The target is a DUF35 domain-containing protein from Nitrososphaeria.

Target sequence: MILFDIIINYAEKGILLTTFCFSCKIHIWPPNRYCKFCFNKTGFRKINRKGILLEKSFSNLPDLVGYYGIGEFSGIRLIGSVDQSVLPYDRIRISQVGVKNNKLDLEFSKIEVKRLK

Starting nanobody, numbered sequentially along the chain: EVQLLESGGGLVQAGDSLRLSCAASGRTSFTDFMGWFRQAPGKEREFVAAIIWSSGSTYYADSVKGRFTISRDNAKNTVYLQMNSLKPEDTAIYYCAAFIKIDGELQRSSATVLYWGQGTQVTVSS

Predicted starting complex, target first:
Amino acid sequence: MILFDIIINYAEKGILLTTFCFSCKIHIWPPNRYCKFCFNKTGFRKINRKGILLEKSFSNLPDLVGYYGIGEFSGIRLIGSVDQSVLPYDRIRISQVGVKNNKLDLEFSKIEVKRLK
Amino acid sequence: EVQLLESGGGLVQAGDSLRLSCAASGRTSFTDFMGWFRQAPGKEREFVAAIIWSSGSTYYADSVKGRFTISRDNAKNTVYLQMNSLKPEDTAIYYCAAFIKIDGELQRSSATVLYWGQGTQVTVSS
């Protein structure tokens, strides 16, 4: 709980941290004090905010109405809100990092790649 | 929750010395560093000094190197900032700070501080 509380504290400031194994060079999510592969203590690392949308669905839950997706960023999967027009396997970024009801509240937006002649 | 309480500020003349103290209470197992930031009127908070709690390794802003010394007392959960050869430009509110490594490094930005103290005023007159 203390570990996730630190991540929430930074998310309130717009900073998304993960736990990271510096020996294996992998992000660990959900947050964990120890790496599951080498058992070394993890540190904190900012995640690359660019990734790929894997799945999208619509939610009718109260306070959570809208489109949500699973995005993959540096080998971990995160849930965030998306616009209806973003499709699976589009390139995305984490455009907003926040906290709602003591949980991460992420927003994903499409990275526009324009093809010119 | 960590609580940080600063003391030792005051009004002094240029060339004088002051020693600031910051006592930490609460759970500190999650912080790697304790240190000091300062904020002059009309400016943003800037890094002054930090010490790694476990090893005692120290870090300083260029503007204070050779004049300021950070130290710790593990038994009292307290860090100190000895400020020598004070100049009028050292006038600021000094904030004790507790923070973590991010990306394996000390982050010198006030935006990455986990906990702040309430601040103590240091005024250096000419």

Nothing here is measured: all structures and effects on binding are computational predictions.

## Trial 1

The mutations are I102→E and T112→R, both in the binder's CDR3. I102 packs against target Y10, L17 and K46, and the T112 backbone hydrogen-bonds to target Y10. Relative to the starting design, predicted binding deteriorates sharply.

No reliable pose emerges. A carboxylate probably suits the greasy Y10/L17 surface poorly, though the arginine may contribute. The starting nanobody remains the working design.

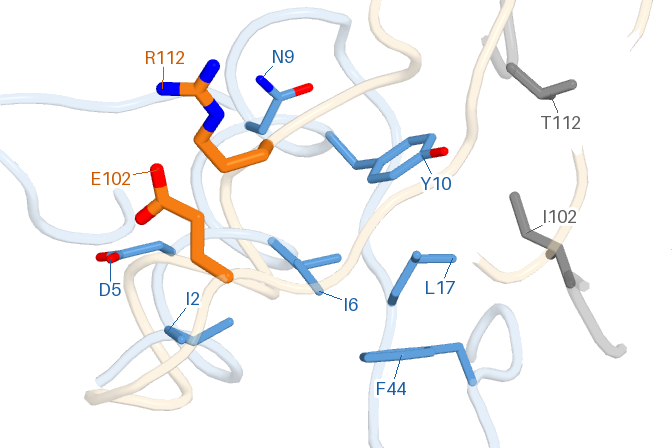
I102→E and T112→R on the earlier pose near target Y10, L17 and F44, with old side chains gray, new ones orange and target residues blue. Only one of the repeated predictions is pictured each time, with dashes for its possible hydrogen bonds; the description keeps to bonds found in a majority of the models.

## Trial 2

This trial combines F30→H in CDR1 with I100→R, K101→Y and D103→N in CDR3. F30 rests on target I2 and I6, I100 on Y10 and F44, and K101 grazes F44. D103 hydrogen-bonds to the target backbone at F44 and K46. The mutations leave the nanobody a much weaker predicted binder.

The model cannot place it convincingly. Two hydrophobic contact residues become polar at once, a plausible cause.

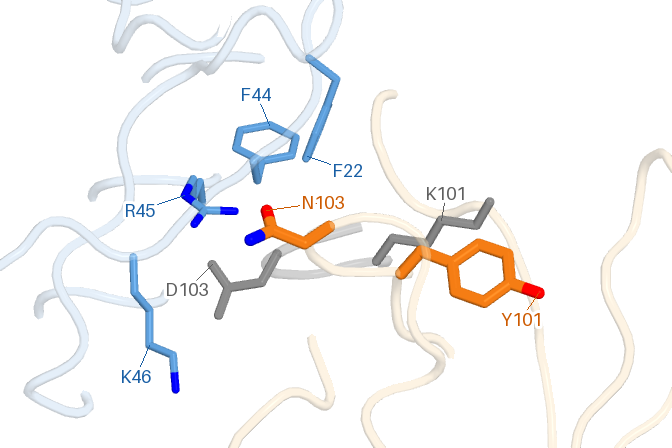
D103→N and K101→Y overlaid on the earlier pose, with target F22, F44, R45 and K46.

## Trial 3

The CDR3 mutations are G104→W and T112→M. G104 lightly brushes target F22 and F44, while T112 bonds to Y10 through its backbone. The pair likely makes the nanobody a far looser binder than the working design.

The pose is too uncertain to read. The loop may need glycine's small size or flexibility at 104, but the two effects cannot be separated.

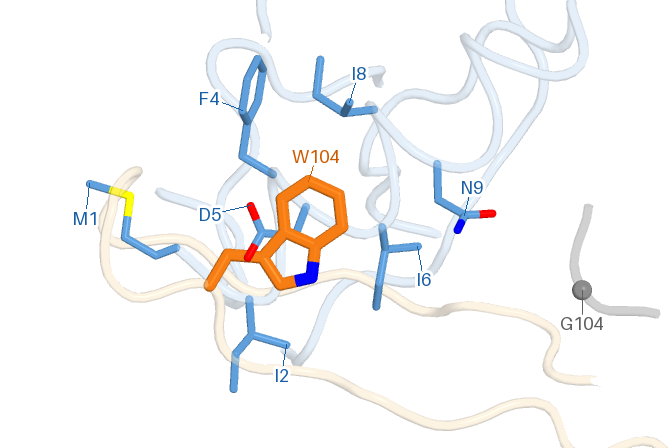
G104→W superimposed on the earlier pose, with target residues including I2, D5, I6 and N9.

## Trial 4

CDR3 receives I102→V, D103→S, G104→A and A111→Y. I102 lies on target Y10, L17 and K46, and D103 bonds to the F44 and K46 backbone. G104 only skims F22 and F44, as A111 does K13 and I15. Carrying these mutations, the nanobody is predicted to bind far worse than the working design.

No dependable pose is found. The changes at 102–104 are modest individually, but together may unsettle the segment lying along the target's strand.

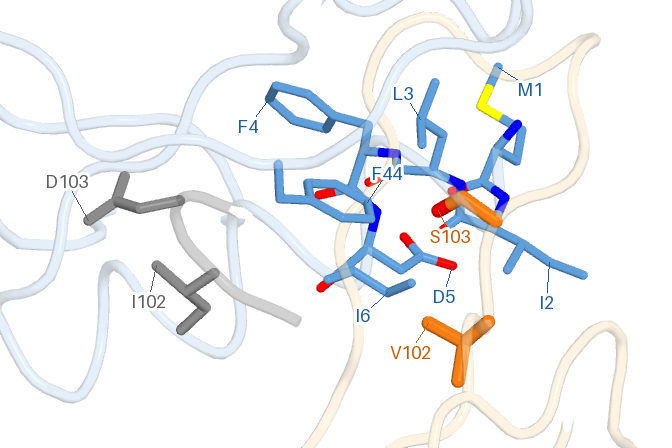
I102→V and D103→S placed on the earlier pose, with target residues including L3, I6 and F44.

## Trial 5

The mutations are F33→Y in CDR1 and A111→E, T112→Y and V113→P in CDR3. Binder F33 makes no lasting target contact, and A111 grazes target K13 and I15. The backbones of T112 and V113 hydrogen-bond to Y10 and K13, respectively. Against the working design, this variant wins on predicted affinity.

Y112 and P113 keep those backbone bonds. Y112 also packs on target I15 and hydrogen-bonds to K46, while E111 gains a backbone bond to K13 and packing on I15. Y33 stays off the target. Tyrosine plausibly fits because it offers a ring to the isoleucine and a hydroxyl to the lysine, and proline may stiffen the loop, though no single mutation can be credited. All four enter the working design.

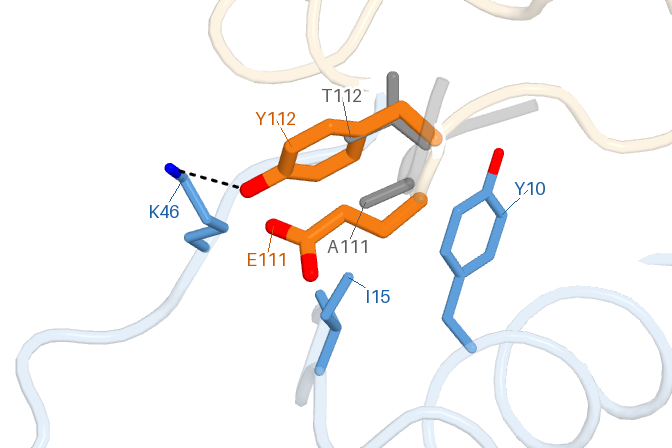
T112→Y and A111→E with target Y10, I15 and K46.

## Trial 6

This trial pairs I52→N in CDR2 with R108→K in CDR3. Neither original residue touches the target consistently. Once they are introduced, the modelled interaction strengthens.

The new residues also stay clear of the target, so contacts do not explain the gain. An effect on loop shape is possible. Both mutations join the working design.

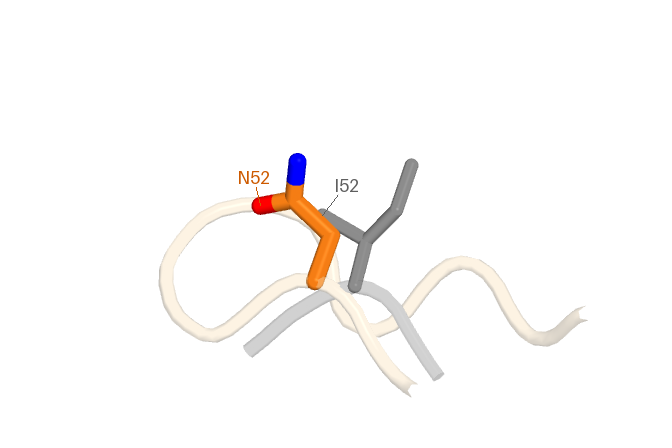
I52→N, with no target residue close enough to be drawn.

## Trial 7

The CDR3 mutations are I100→W and G104→D. I100 packs against target Y10 and F44, and G104 has only glancing contact with F22 and F44. Relative to the working design, predicted binding falls steeply.

W100 keeps both partners and reaches target I6, and D104 packs on F22, but the pose shifts. Binder Y112 gains packing on Y10 yet loses its bond to K46, and P113 loses its bond to K13. The added bulk seems to buy packing at the cost of the loop's alignment. The working design stays.

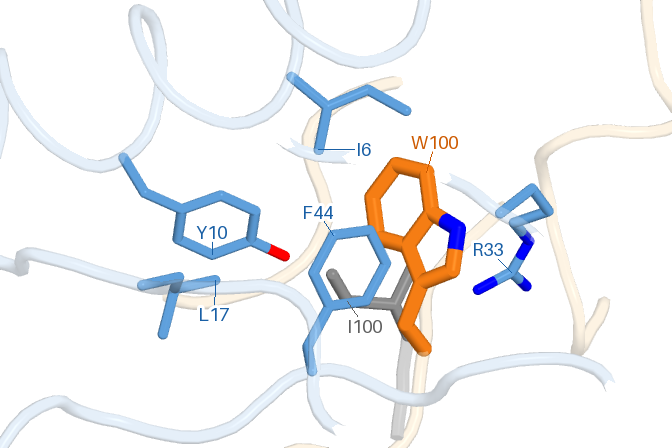
I100→W among target I6, Y10, L17, R33 and F44.

## Trial 8

D103→N and L114→R are both in CDR3. In the working design, D103 bonds to the target backbone at F44 and K46, packs on R45 and forms a salt bridge with K46. L114 lies against N9 and Y10 on the target's helix. The pair leaves a much weaker binder in the prediction.

There is no trustworthy pose. Asparagine cannot form the salt bridge, and arginine puts a charge where leucine packed, so either could be responsible.

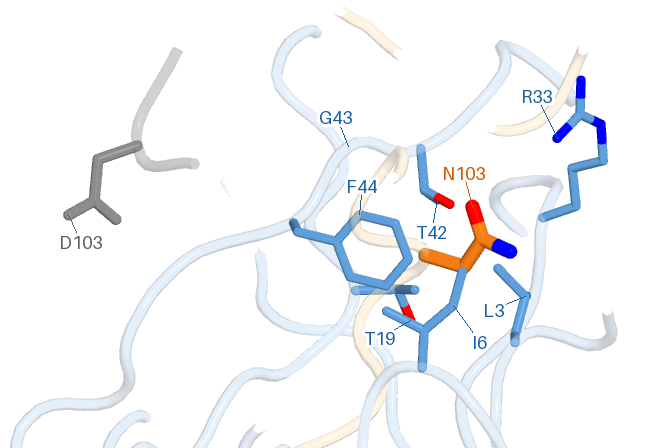
D103→N mapped onto the earlier pose, with target residues including T42, G43 and F44.

## Trial 9

The mutations are K101→W, I102→Y, E111→Y and P113→Q, all in CDR3. K101 skims target F44, and I102 packs on Y10 and L17. E111 and P113 make backbone bonds to K13, with E111 also against I15. Together, the mutations likely make the nanobody a far looser binder than the working design.

The model settles on no clear pose. Three new aromatic rings may crowd the loop, and losing proline may relax it.

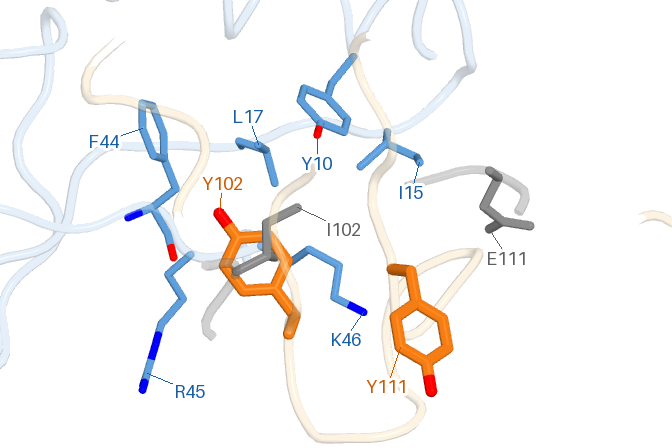
I102→Y and E111→Y laid over the earlier pose, with target residues including Y10, I15, L17 and K46.

## Trial 10

F30→H in CDR1 accompanies I102→Y, D103→N and G104→L in CDR3. F30 now rests on target M1, and I102 on Y10 and L17. D103 engages F44 through K46, while G104 brushes F22 and F44. With these mutations, the nanobody is expected to bind far worse than the working design.

Its placement is unreliable. As in trial 4, positions 102–104 all change, which suggests that this segment tolerates little remodelling.

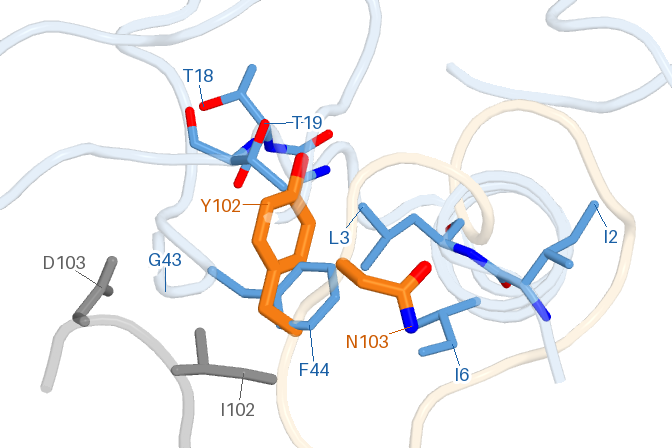
I102→Y and D103→N overlaid on the earlier pose, with target residues including I6, L17 and F44.

## Trial 11

Y112→T and P113→V restore two starting CDR3 residues. Y112 contacts target Y10, I15 and K46, and the P113 backbone bonds to K13. Against the working design, this variant loses heavily on predicted affinity.

T112 keeps only the backbone bond to Y10, and V113 merely grazes K13. Binder D103 also loses its salt bridge with K46. This reversal indicates that the Y112/P113 pair matters, perhaps partly because tyrosine holds K46 within the aspartate's reach. Both stay in the working design.

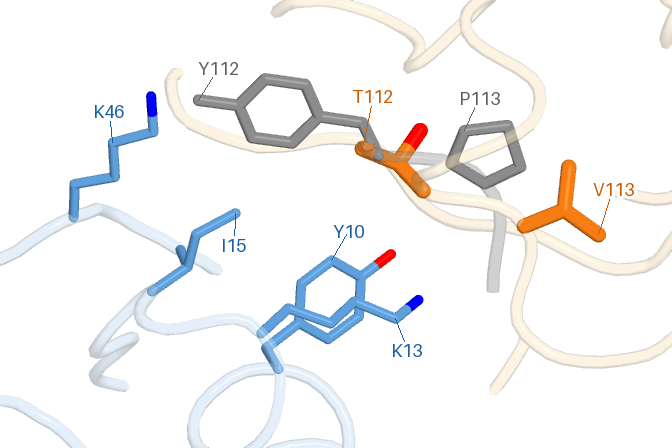
Y112→T and P113→V with target Y10, K13, I15 and K46.

## Trial 12

The mutations are S29→R in CDR1 and Y112→R in CDR3. S29 has no regular target contact, whereas Y112 bonds to target Y10 and K46 and packs on I15. Once they are introduced, the computed interaction weakens greatly.

R29 stays off the target, and R112 retains only the backbone bond to Y10. The D103–K46 salt bridge and P113–K13 bond disappear, although binder D32 pairs with target K41 and L114 reaches I6. Arginine is probably a poor neighbor for the positively charged K46.

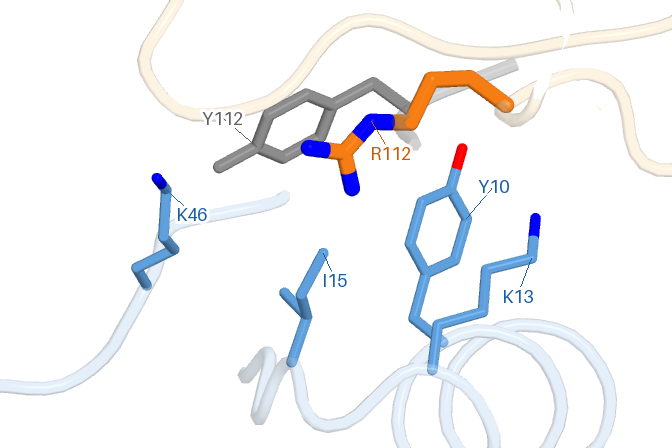
Y112→R beside target Y10, K13, I15 and K46.

## Trial 13

This trial combines S29→M in CDR1 with I100→V, E111→L and Y115→F in CDR3. S29 is off the interface, and I100 packs on target Y10 and F44. E111 contacts K13 and I15, and Y115 rests on M1. Relative to the working design, predicted binding deteriorates severely.

No credible pose results. Valine may underfill the space by Y10 and F44, and leucine removes a negative charge near K13, but the cause is unresolved.

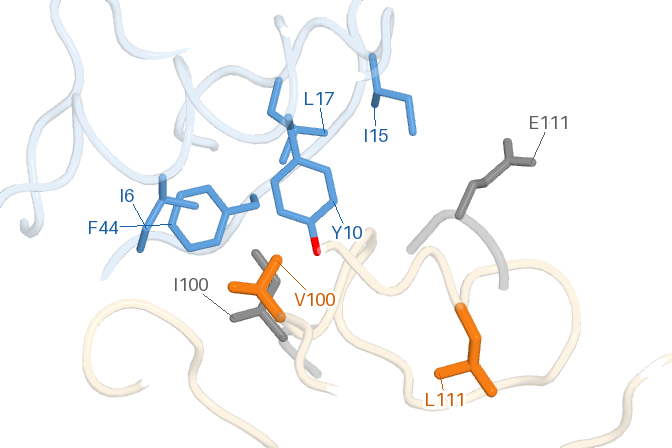
I100→V and E111→L with target I6, Y10, I15, L17 and F44.

## Trial 14

CDR3 takes D103→N, Y112→F, L114→Y and Y115→R. D103 and Y112 both engage target K46, among other contacts. L114 packs on N9 and Y10, and Y115 on M1. The set leaves the nanobody a much weaker predicted binder.

N103 keeps both bonds to the target backbone but loses the salt bridge and R45 packing. F112 keeps its Y10 and I15 contacts but has no hydroxyl for K46. Y114 adds packing on I6, while R115 leaves M1 and just brushes N9. Losing both polar links to K46 is a plausible cause, suggesting that similar shape is insufficient at 103 and 112.

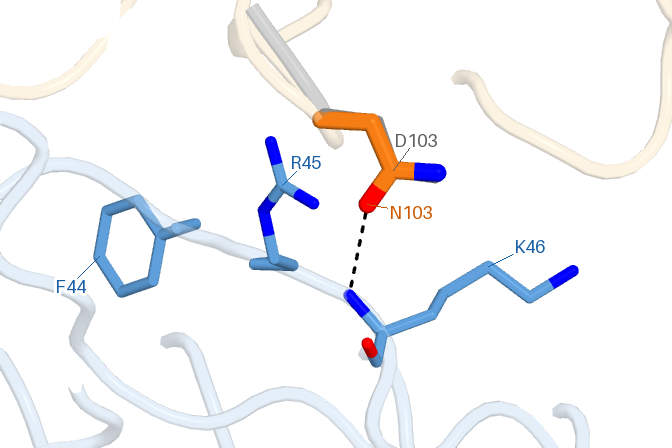
D103→N alongside target F44, R45 and K46.

## Trial 15

S29→K and F30→I in CDR1 come with P113→R and L114→I in CDR3. S29 makes no steady contact, and F30 rests on target M1. P113 bonds to K13, and L114 lies on N9 and Y10. These changes likely yield a far looser binder than the working design.

The nanobody adopts a different pose, with I114 on target Y34 and no lasting contact from K29, I30 or R113. Arginine near K13, or a β-branched residue against the helix, may disfavor the original arrangement.

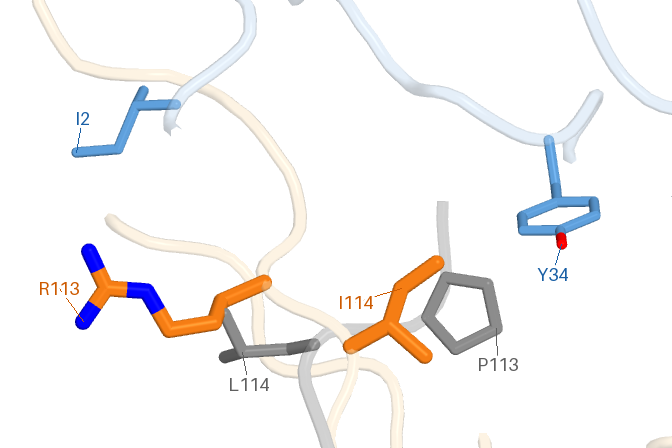
L114→I and P113→R with target I2 and Y34, the old binder superimposed on the new pose.

## Trial 16

The CDR3 mutations are I100→T and D103→G. I100 packs on target Y10 and F44, and D103 engages F44, R45 and K46. Carrying the pair, the nanobody is modelled to bind far worse than the working design.

T100 hardly reaches either ring, and G103 keeps only the backbone bond to F44. Binder F30 gains packing on L3 and F44, and I102 on R45, while L114 loses N9. These scattered gains apparently cannot replace isoleucine's hydrophobic fit and aspartate's hold on K46.

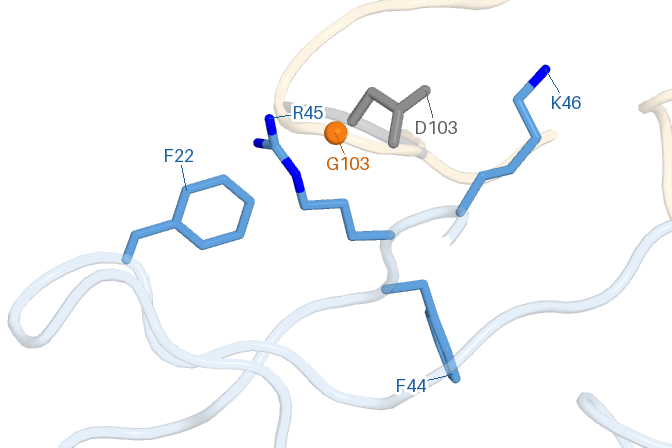
D103→G with target F22, F44, R45 and K46.

## Trial 17

Y112→V and P113→A alter neighboring CDR3 residues. Y112 contacts target Y10, I15 and K46, and P113 bonds to K13. Against the working design, the variant loses by a wide margin on predicted affinity.

Both backbone bonds survive and V112 packs on Y10, but its I15 and K46 contacts are gone. The D103–K46 salt bridge breaks again, while binder D32 gains bridges to target R33 and K41. Backbone bonds alone appear insufficient here, and valine is probably too short to do tyrosine's job.

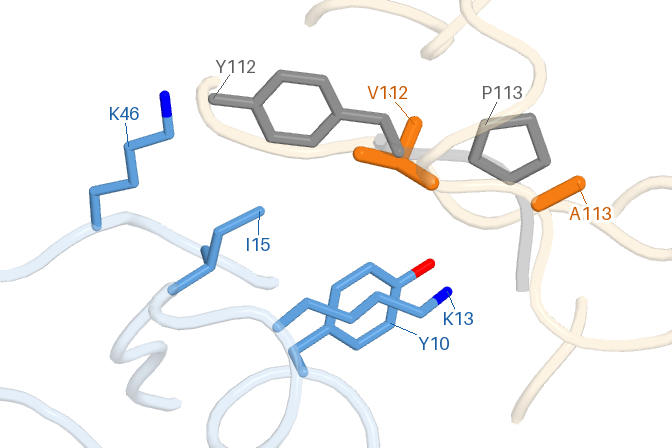
Y112→V and P113→A near target Y10, K13, I15 and K46.

## Trial 18

The mutations are F30→L in CDR1 and P113→I in CDR3. F30 packs on target M1, and the P113 backbone bonds to K13. Once they are introduced, the predicted interaction weakens, though less than in the other losing trials.

L30 packs on target I2 and I6, while I113 loses the hydrogen bond and only skims Y10 and K13. Proline may position the backbone better. The milder loss could reflect D103 and Y112 being left intact, along with a hydrophobic residue at 30. The working design is kept.

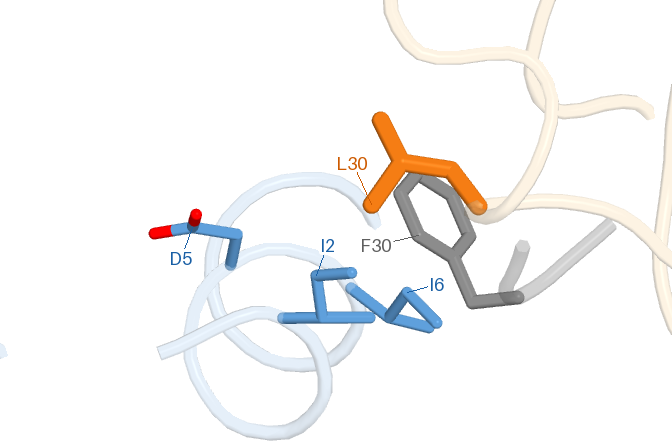
F30→L with target I2, D5 and I6, the old binder laid onto the new pose.

## What the predictions favor

The best design is that of trial 6, carrying F33→Y, I52→N, R108→K, A111→E, T112→Y and V113→P. It is predicted to bind far better than the start, with moderate confidence in the modelled interface.

Final sequence: EVQLLESGGGLVQAGDSLRLSCAASGRTSFTDYMGWFRQAPGKEREFVAAINWSSGSTYYADSVKGRFTISRDNAKNTVYLQMNSLKPEDTAIYYCAAFIKIDGELQKSSEYPLYWGQGTQVTVSS

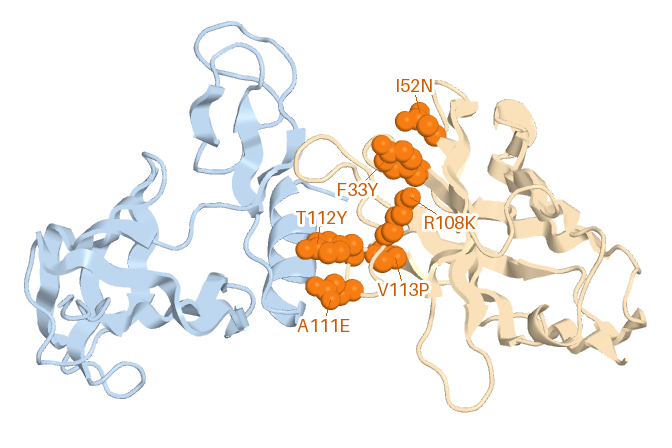
The whole final complex, with the target pale blue, the binder pale orange and side chains that differ from the start as orange spheres.

The predictions favor a CDR3 that spans the target's helix around Y10 and its F44–K46 strand. Because mutations always came in groups, individual preferences are inferences. Medium-sized aliphatic side chains suit the packing sites: binder I100 on target Y10 and F44, I102 on Y10 and L17, and L114 on N9 and Y10. Binder F30 and Y115 add contact with target M1.

Target K46 appears to want both a carboxylate from binder D103 and a hydroxyl from Y112, whose ring also covers I15. Backbone bonds from binder 103 to F44 and from 111–113 to Y10 and K13 align the loop, with glutamate favored at 111, proline at 113 and glycine at 104.

The predictions argue against charged, polar or oversized residues at 100 and 102, positive charge at 112–114, and any loss of the polar links to K46. Extra packing elsewhere never makes up for disturbing these contacts in the variants tried.